Side-chain changes in a minibinder directed at an Enterococcus DUF2877 protein

The target was a DUF2877 domain-containing protein from Enterococcus.

Target sequence: MVWSQIEGTIDEINPKLIYNLKNNFQSLGIDEKTELVANERDQLLIEEFLDANWENHEFFQQFVAHFLGRGIGLTPSGDDMLMGMIMISNSFSMPMEWSSFILTQLERTQTTKVSDAYYKALLSGYISTQFVSLLQIIKDKKMTDWNEAISRIADYGHTSGWDTLFGIFLFLQKLEKSLS

Starting binder sequence: MFAEELLEDLKDILEILFGFFKRKAENGDEDFAEEFAEVMEEMKEYFKKNGLSDEFEEFYKKFR

Predicted starting complex, target first:
């Protein structure tokens, strides 16, 4: 299997598309599949993330600082979540400063060497073929393949896939909230 | 169970990182080899910690 650079973006922010994607993710019961939100601090930061102005760079750096490196394993759950946010944000051509937030935080906070390299690969446009497949389904509006594409991501890394999907879901919730 | 799931994760991670580091090498970035070696050593240690050293070595042969 050969990984792919991201080819093209979904360059239209369509409220109907965002609403449908968010609801499809919501129906997966992701909150029950991830243990990333373990305490009140996590909950409050996620609620603040959903409400934050897109230009509040100080908050987004704080958010990254809180979750980067959180968890255990080769790709801790916090890293998986942030990677999901980066993937979907970039797919919509959102003007998020992920490179700045992530690379700055990697100089301050240690995570695994695997995650460090993976962040850098992701920021350079390398993503798993499972996520490329999902983006292609969304781009081509072939939603009949949705469940299979999601299943392939969810099977990735047992819990890592669900943590990544959680990040995608949170970003879509924020985007939907911004468009309403 | 655990071993099979971990090997599938490693395969996906390695495929992504091989592409990234191969691109760095093609662009003339001469420092990639040390970074790659550190990543591979971390993976090896993680498999060793979980009692899976033989499985890692067998899998790694496919990427040499």
């Amino acid at each position: 299997m050969v990984w792919s650079q991201i080819e093209g973006t979904i360059d239209e922010i369509n409220p109907k598309l965002i609403y449908n994607l968010k609801n499809n993710f919501q129906s997966l019961g992701i909150d029950e599949k991830t243990e990333l939100v373990a305490n009140e601090r996590d909950q409050l930061l996620i609620e603040e993330f959903l409400d934050a102005n897109w230009e509040n760079h100080e908050f987004f750096q704080q958010f990254v600082a809180h979750f980067l490196g959180r968890g255990i394993g080769l790709t801790p759950s916090g890293d998986d979540m942030l990677m999901g946010m980066i993937m979907i944000s970039n797919s919509f051509s959102m003007p998020m400063e992920w490179s700045s937030f992530i690379l700055t935080q990697l100089e301050r906070t240690q995570t695994t060497k695997v995650s460090d390299a993976y962040y850098k690969a992701l920021l350079s446009g390398y993503i798993s073929t499972q996520f490329v497949s999902l983006l292609q389904i969304i781009k081509d509006k072939k939603m009949t393949d949705w469940n299979e594409a999601i299943s392939r991501i969810a099977d990735y890394g047992h819990t890592s896939g669900w943590d990544t999907l959680f990040g995608i879901f949170l970003f879509l919730q924020k985007l939907e909230k911004s468009l309403s | 169970m655990f071993a099979e799931e971990l090997l599938e994760d490693l395969k996906d991670i390695l495929e992504i990182l091989f592409g990234f580091f191969k691109r760095k090498a093609e662009n003339g970035d001469e420092d990639f080899a040390e970074e790659f070696a550190e990543v591979m050593e971390e993976m090896k240690e993680y498999f060793k910690k979980n009692g899976l050293s033989d499985e890692f070595e067998e899998f790694y042969k496919k990427f040499r």

All structures and effects on binding described here came from a prediction model, not from laboratory measurement.

The first trial combined p.Ile13Ala and p.Glu15His in the binder's first helix with p.Glu42Ala in its second, and was predicted to weaken binding greatly. The model found no reliable placement for the variant. Binder Glu42 had lain against target Leu74, Thr112 and Lys113 and hydrogen-bonded to the backbone of Lys113 and Val114, which an alanine side chain cannot do. That loss was a plausible cause, but could not be separated from the other changes.

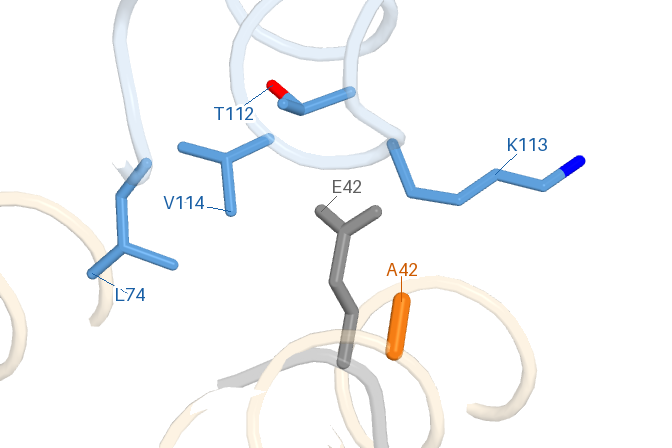
The p.Glu42Ala change near target Leu74, Thr112, Lys113 and Val114, with the old side chain gray, the new one orange and target residues blue. In every panel, a dashed line is a polar contact in that particular model; the description keeps to bonds found in a majority of the models.

With p.Phe20Lys, in the first helix, the binder was less likely to bind than the incumbent, still the starting design, by the model. The phenylalanine had rested on target Lys120, Ala121 and Tyr126, whereas the variant's position was uncertain. A flexible, charged chain probably replaced the flat ring poorly, especially beside another lysine.

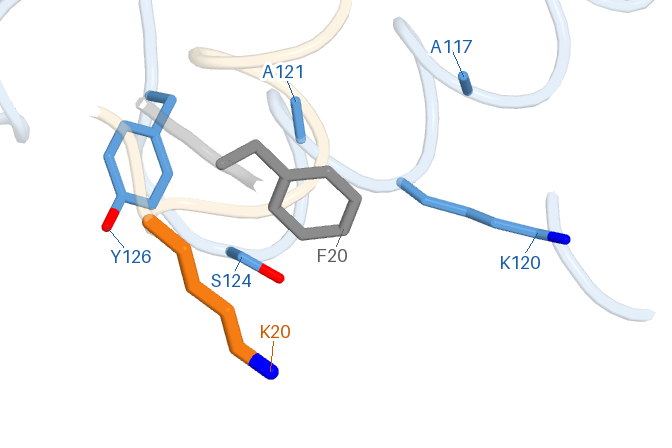
The p.Phe20Lys variant overlaid on the earlier pose, near target Lys120, Ala121 and Tyr126.

A trial of p.Leu17Gly, p.Glu38Ile and p.Tyr46Phe was predicted to weaken binding severely, and gave no dependable complex. Binder Leu17 had covered target Ala117 and Tyr118, Glu38 had met Lys113, and Tyr46 had lain on Gly73 and Leu74. Glycine removes a hydrophobic side chain and destabilizes helices, while the other changes removed a charge and a hydroxyl. Any of them might have contributed.

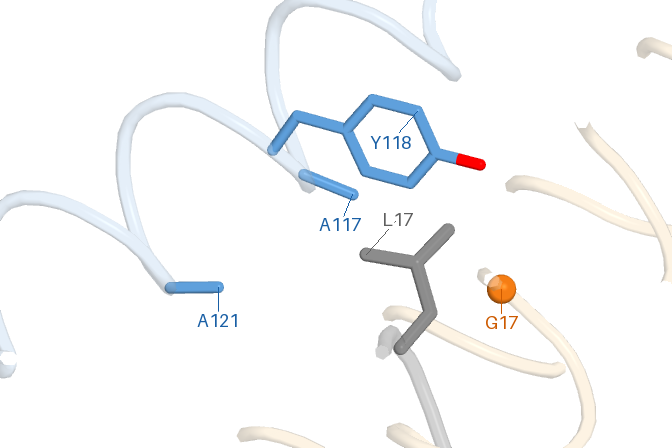
The p.Leu17Gly change near target Ala117, Tyr118 and Ala121.

Made alone, p.Glu15Arg was predicted to strengthen binding, and the variant became the incumbent. The glutamate had leaned on target Met1, while the arginine only grazed Met1 and Val2. Elsewhere, binder Asp9 gained contact with target Tyr156, Val39 with Ala117, and Glu42 with Val114. The arginine's own contacts did not explain the gain, which may have reflected a small resettling of both helices.

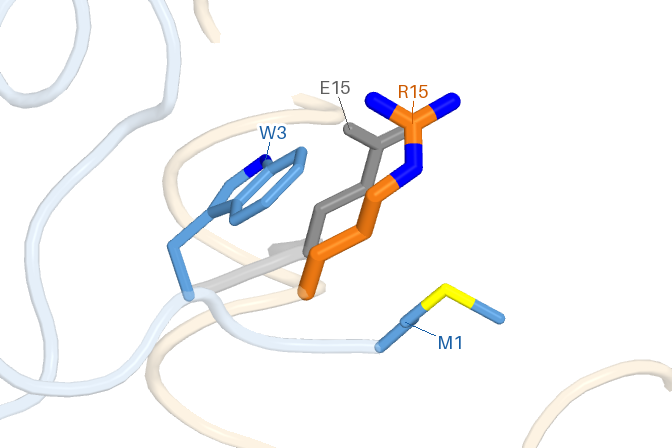
The p.Glu15Arg change near target Met1 and Trp3.

The next trial, p.Asp12Glu in the first helix, left predicted binding essentially unchanged and was not kept. In the incumbent, the aspartate skimmed target Gln130 and Tyr156. The longer glutamate reached target Ser128 and hydrogen-bonded to the backbone and side chain of Thr129. Such bonds may have done little more than replace those that the same groups would make with water.

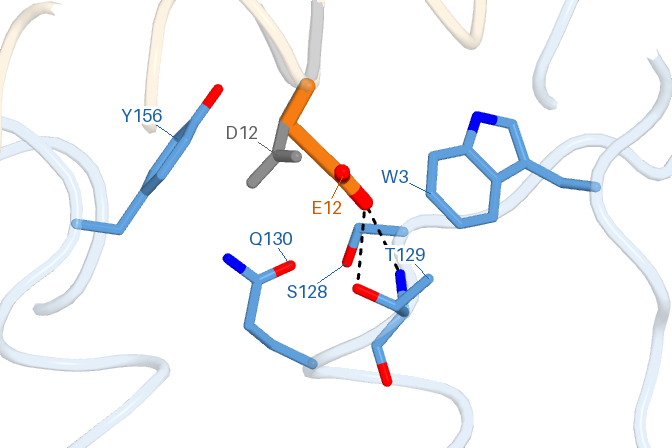
The p.Asp12Glu change near target Ser128, Thr129, Gln130 and Tyr156.

By the model, p.Leu10Ala made the binder less likely to bind. The leucine had only brushed target Leu74, and the alanine had no consistent partner. Binder Ile13 and Tyr46 gained contact with target Val114 and Gly73, respectively, but Val39 lost Ala117, and Glu42 no longer nestled against Leu74 or Val114. Since these losses fell on the second helix, the leucine may have helped hold the helices in position.

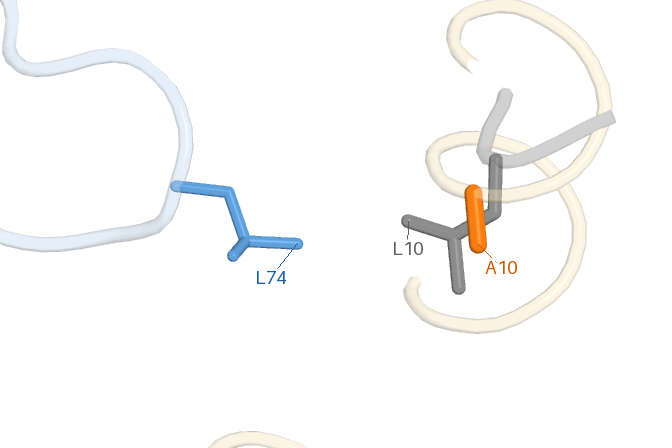
The p.Leu10Ala change near target Leu74.

The p.Ile13Asp change was predicted to weaken binding. The isoleucine had sat against target Tyr118, and the aspartate instead hydrogen-bonded to Tyr118 and Tyr156. Binder Leu17 shifted from target Ala117 toward Val114 and Phe20 gained Ala117, while Ile16 lost Ser128 and Val39 lost Ala117. The new bonds probably did not repay the cost of stripping water from a charge in largely hydrophobic surroundings.

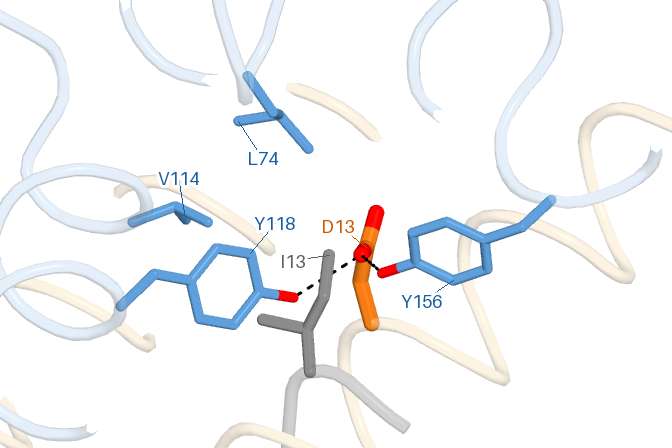
The p.Ile13Asp change near target Leu74, Val114, Tyr118 and Tyr156.

In the second helix, p.Tyr46Met left the binder far less likely to bind, by the model. The tyrosine had lain over target Leu74, and without it no trustworthy arrangement emerged. Hydrophobicity alone was evidently insufficient. This loop may need a broad, rigid ring, and perhaps the hydroxyl too, although the earlier phenylalanine variant carried too many changes to settle that.

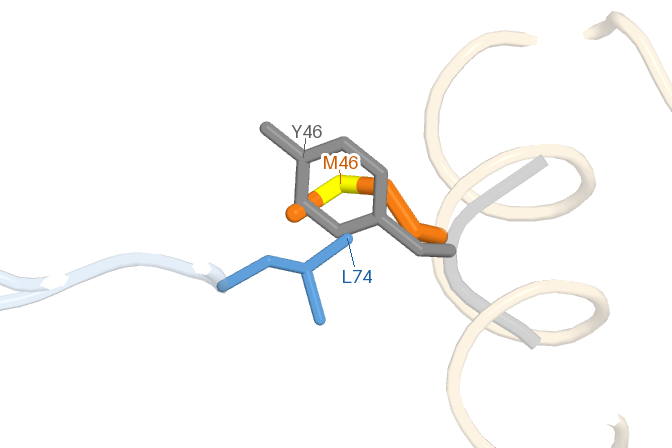
The p.Tyr46Met change near target Leu74.

For p.Phe20Thr, the prediction was much weaker binding. In the incumbent, the ring spanned target Lys120, Ala121, Ser124 and Tyr126, but the threonine variant could not be docked with certainty. Threonine is short, branched and ill suited to helices. Its outcome suggested that the earlier lysine had suffered from the missing ring, and not merely from its charge.

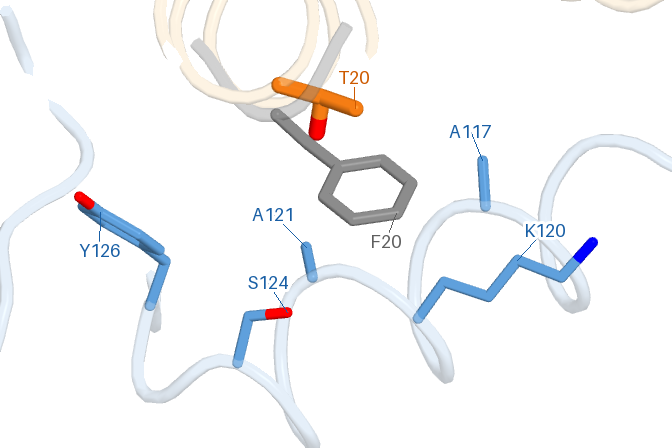
The p.Phe20Thr change near target Lys120, Ala121, Ser124 and Tyr126.

Together, p.Glu5Val, p.Arg15Phe and p.Glu42Val were predicted to weaken binding sharply. In place of glancing contacts, binder Val5 settled against target Gly157 and His158, and Phe15 against Met1 and Val2. Val42 still touched target Lys113 and Val114 but lost the backbone hydrogen bonds, along with Leu74 and Thr112, and binder Val39 parted from Val114. Those backbone groups lie at the start of a target helix, where exposed amides suit a carboxylate. Losing Glu42 was again a likely cause, though not an isolated one.

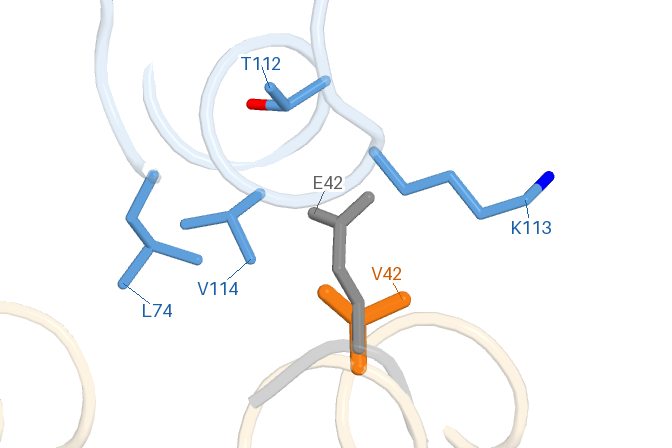
The p.Glu42Val change near target Leu74, Thr112, Lys113 and Val114.

The p.Ile16Val variant was more likely to bind, by the model, and became the incumbent, retaining Arg15. The isoleucine had touched target Tyr118, Ile127 and Ser128. The valine kept Tyr118 and Ser128 and met Tyr126 in place of Ile127. Being one carbon smaller, it may have let the first helix sit more snugly against this loop.

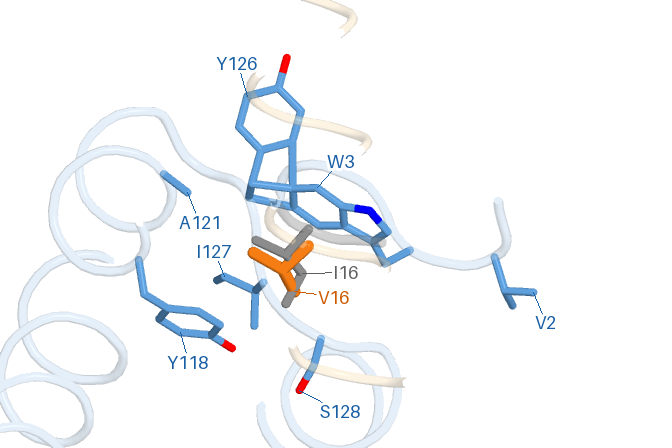
The p.Ile16Val change near target Tyr118, Tyr126, Ile127 and Ser128.

Combining p.Arg15His, p.Val16Trp and p.Phe20Glu was predicted to weaken binding greatly, and the model could not settle on a complex. Binder Arg15 had scarcely reached target Met1, but Val16 and Phe20 had shared the surface around Tyr126. Tryptophan may have crowded a site that suited valine, and glutamate removed the ring at position 20. Their separate effects remained unknown.

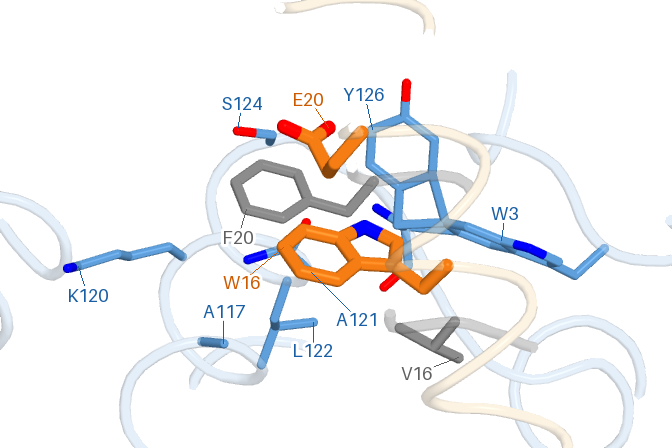
The p.Val16Trp and p.Phe20Glu changes overlaid on the earlier pose, near target Trp3, Lys120, Ala121 and Tyr126.

Weaker binding was predicted for p.Leu17Ile. The leucine had bridged target Ala117 and Tyr118, whereas the isoleucine met only Ala117. The two side chains are isomers, so shape was the likely reason: branching nearer the backbone apparently put the tyrosine out of reach.

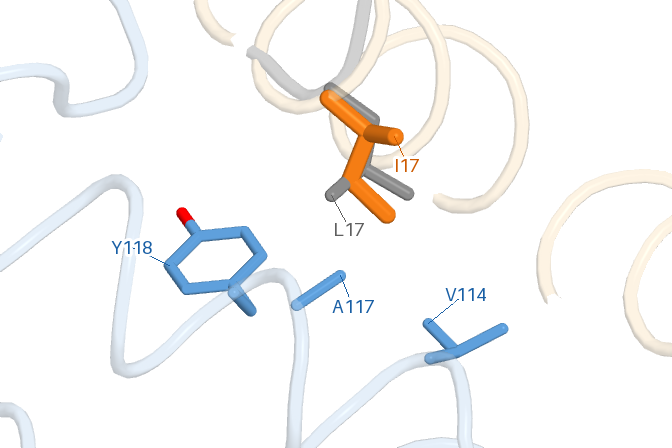
The p.Leu17Ile change near target Val114, Ala117 and Tyr118.

The model judged p.Phe21Glu, in the first helix, less likely to bind. The phenylalanine had touched target Ala117, while the glutamate found no lasting partner. Binder Val16, Leu17 and Tyr126's other neighbour, Phe20, lost contact with target Tyr126, Ala117 and Lys120, respectively. Nearer the start of the helix, binder Asp9 and Asp12 engaged target Gly157, and Ile13 met Leu74. The pattern suggested that the helix had tilted once this hydrophobic support was gone.

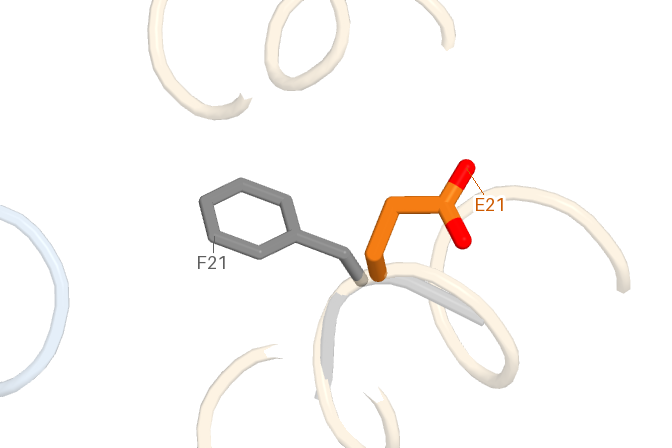
The p.Phe21Glu change, with the old binder overlaid on the new pose and no target residue near enough to draw.

The trial of p.Phe2Met, p.Arg15Tyr and p.Arg23Lys was predicted to weaken binding. Binder position 2 had no regular contact before or after. Tyr15 lay more fully on target Met1 and Val2, while Lys23 stayed against Tyr126 but lacked the arginine's hydrogen bond. Binder Tyr46 gained target Gly73, but Val39 and Glu42 loosened from Ala117 and Val114, respectively. The missing bond may have mattered, although no change was tested alone.

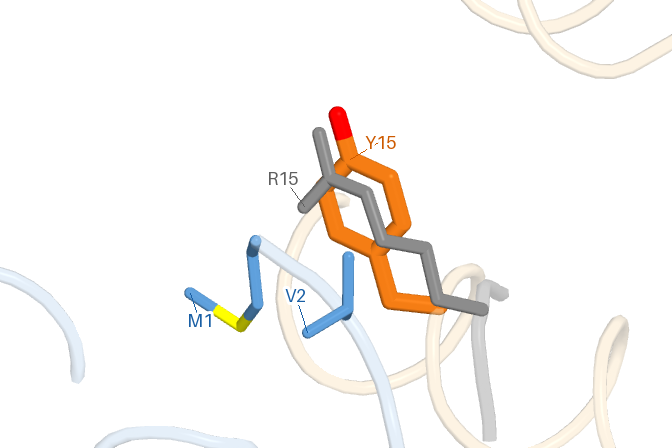
The p.Arg15Tyr change near target Met1 and Val2.

Introduced together in the first helix, p.Asp9His, p.Gly19Pro and p.Phe20Tyr were predicted to strengthen binding, and all were kept. Binder Asp9 had only skimmed target Gly157, whereas His9 hydrogen-bonded to Thr75 and rested on Tyr156. Gly19 had hardly met the target, but Pro19 fitted against its Val2, Trp3 and Tyr126, perhaps offsetting proline's usual cost in a helix. Tyr20 preserved the phenylalanine's contacts. Binder Glu5 gained a backbone hydrogen bond with target Gly157, and Asp12 bonded to Tyr118 and Ser128. Against this, binder Glu35 lost a salt bridge to target Lys120, Val39 lost Ala117, and Glu42 lost Leu74. No single change could be credited.

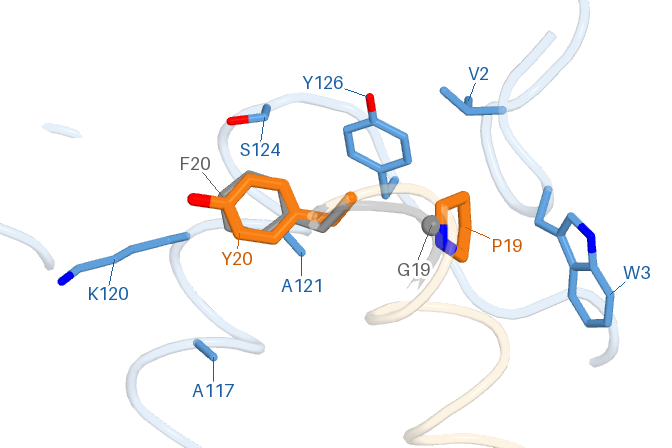
The p.Gly19Pro and p.Phe20Tyr changes near target Val2, Trp3, Lys120, Ala121, Ser124 and Tyr126.

That variant was the best design overall. It carried p.Asp9His, p.Glu15Arg, p.Ile16Val, p.Gly19Pro and p.Phe20Tyr, had a confidently modelled interface, and was predicted to bind far more strongly than the starting design.

Final binder sequence: MFAEELLEHLKDILRVLFPYFKRKAENGDEDFAEEFAEVMEEMKEYFKKNGLSDEFEEFYKKFR

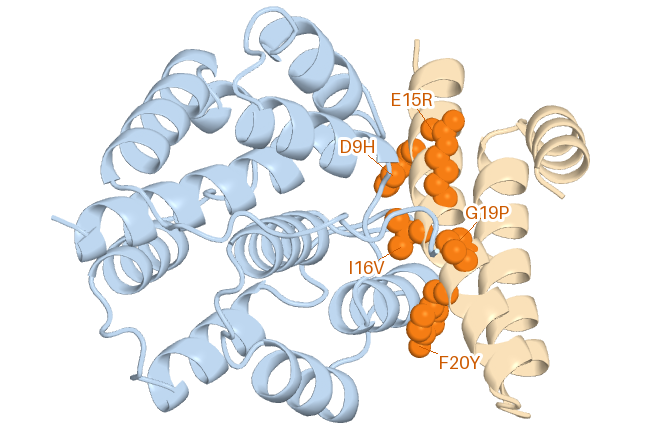
The final complex, with the target pale blue, the binder pale orange and side chains that differ from the start as orange spheres.

The predictions favored a hydrophobic face on the binder's first helix, fitted to the target surface from Val114 to Ser128. It comprised isoleucine at 13, a compact valine at 16, leucine at 17, an aromatic ring at 20 and phenylalanine at 21. Around this face, arginine was preferred to glutamate at 15, Leu10 appeared to lend support, and position 12 accepted either acidic residue. His9 and Pro19 were favored as a set with Tyr20. On the second helix, the predictions favored tyrosine at 46 over target Leu74 and, on evidence from combined changes only, glutamate at 42 against the backbone of target Lys113 and Val114. Binder Val39 and Met43 also covered target Val114, but were never varied.

The predictions disfavored acidic residues at binder positions 13 and 21, isoleucine at 17, methionine at 46, loss of the ring at 20 and, less certainly, great bulk at 16. Added hydrogen bonds or closer contact with the target's N-terminus did not reliably improve predicted binding, so preserving the shape of the hydrophobic face appeared to come first.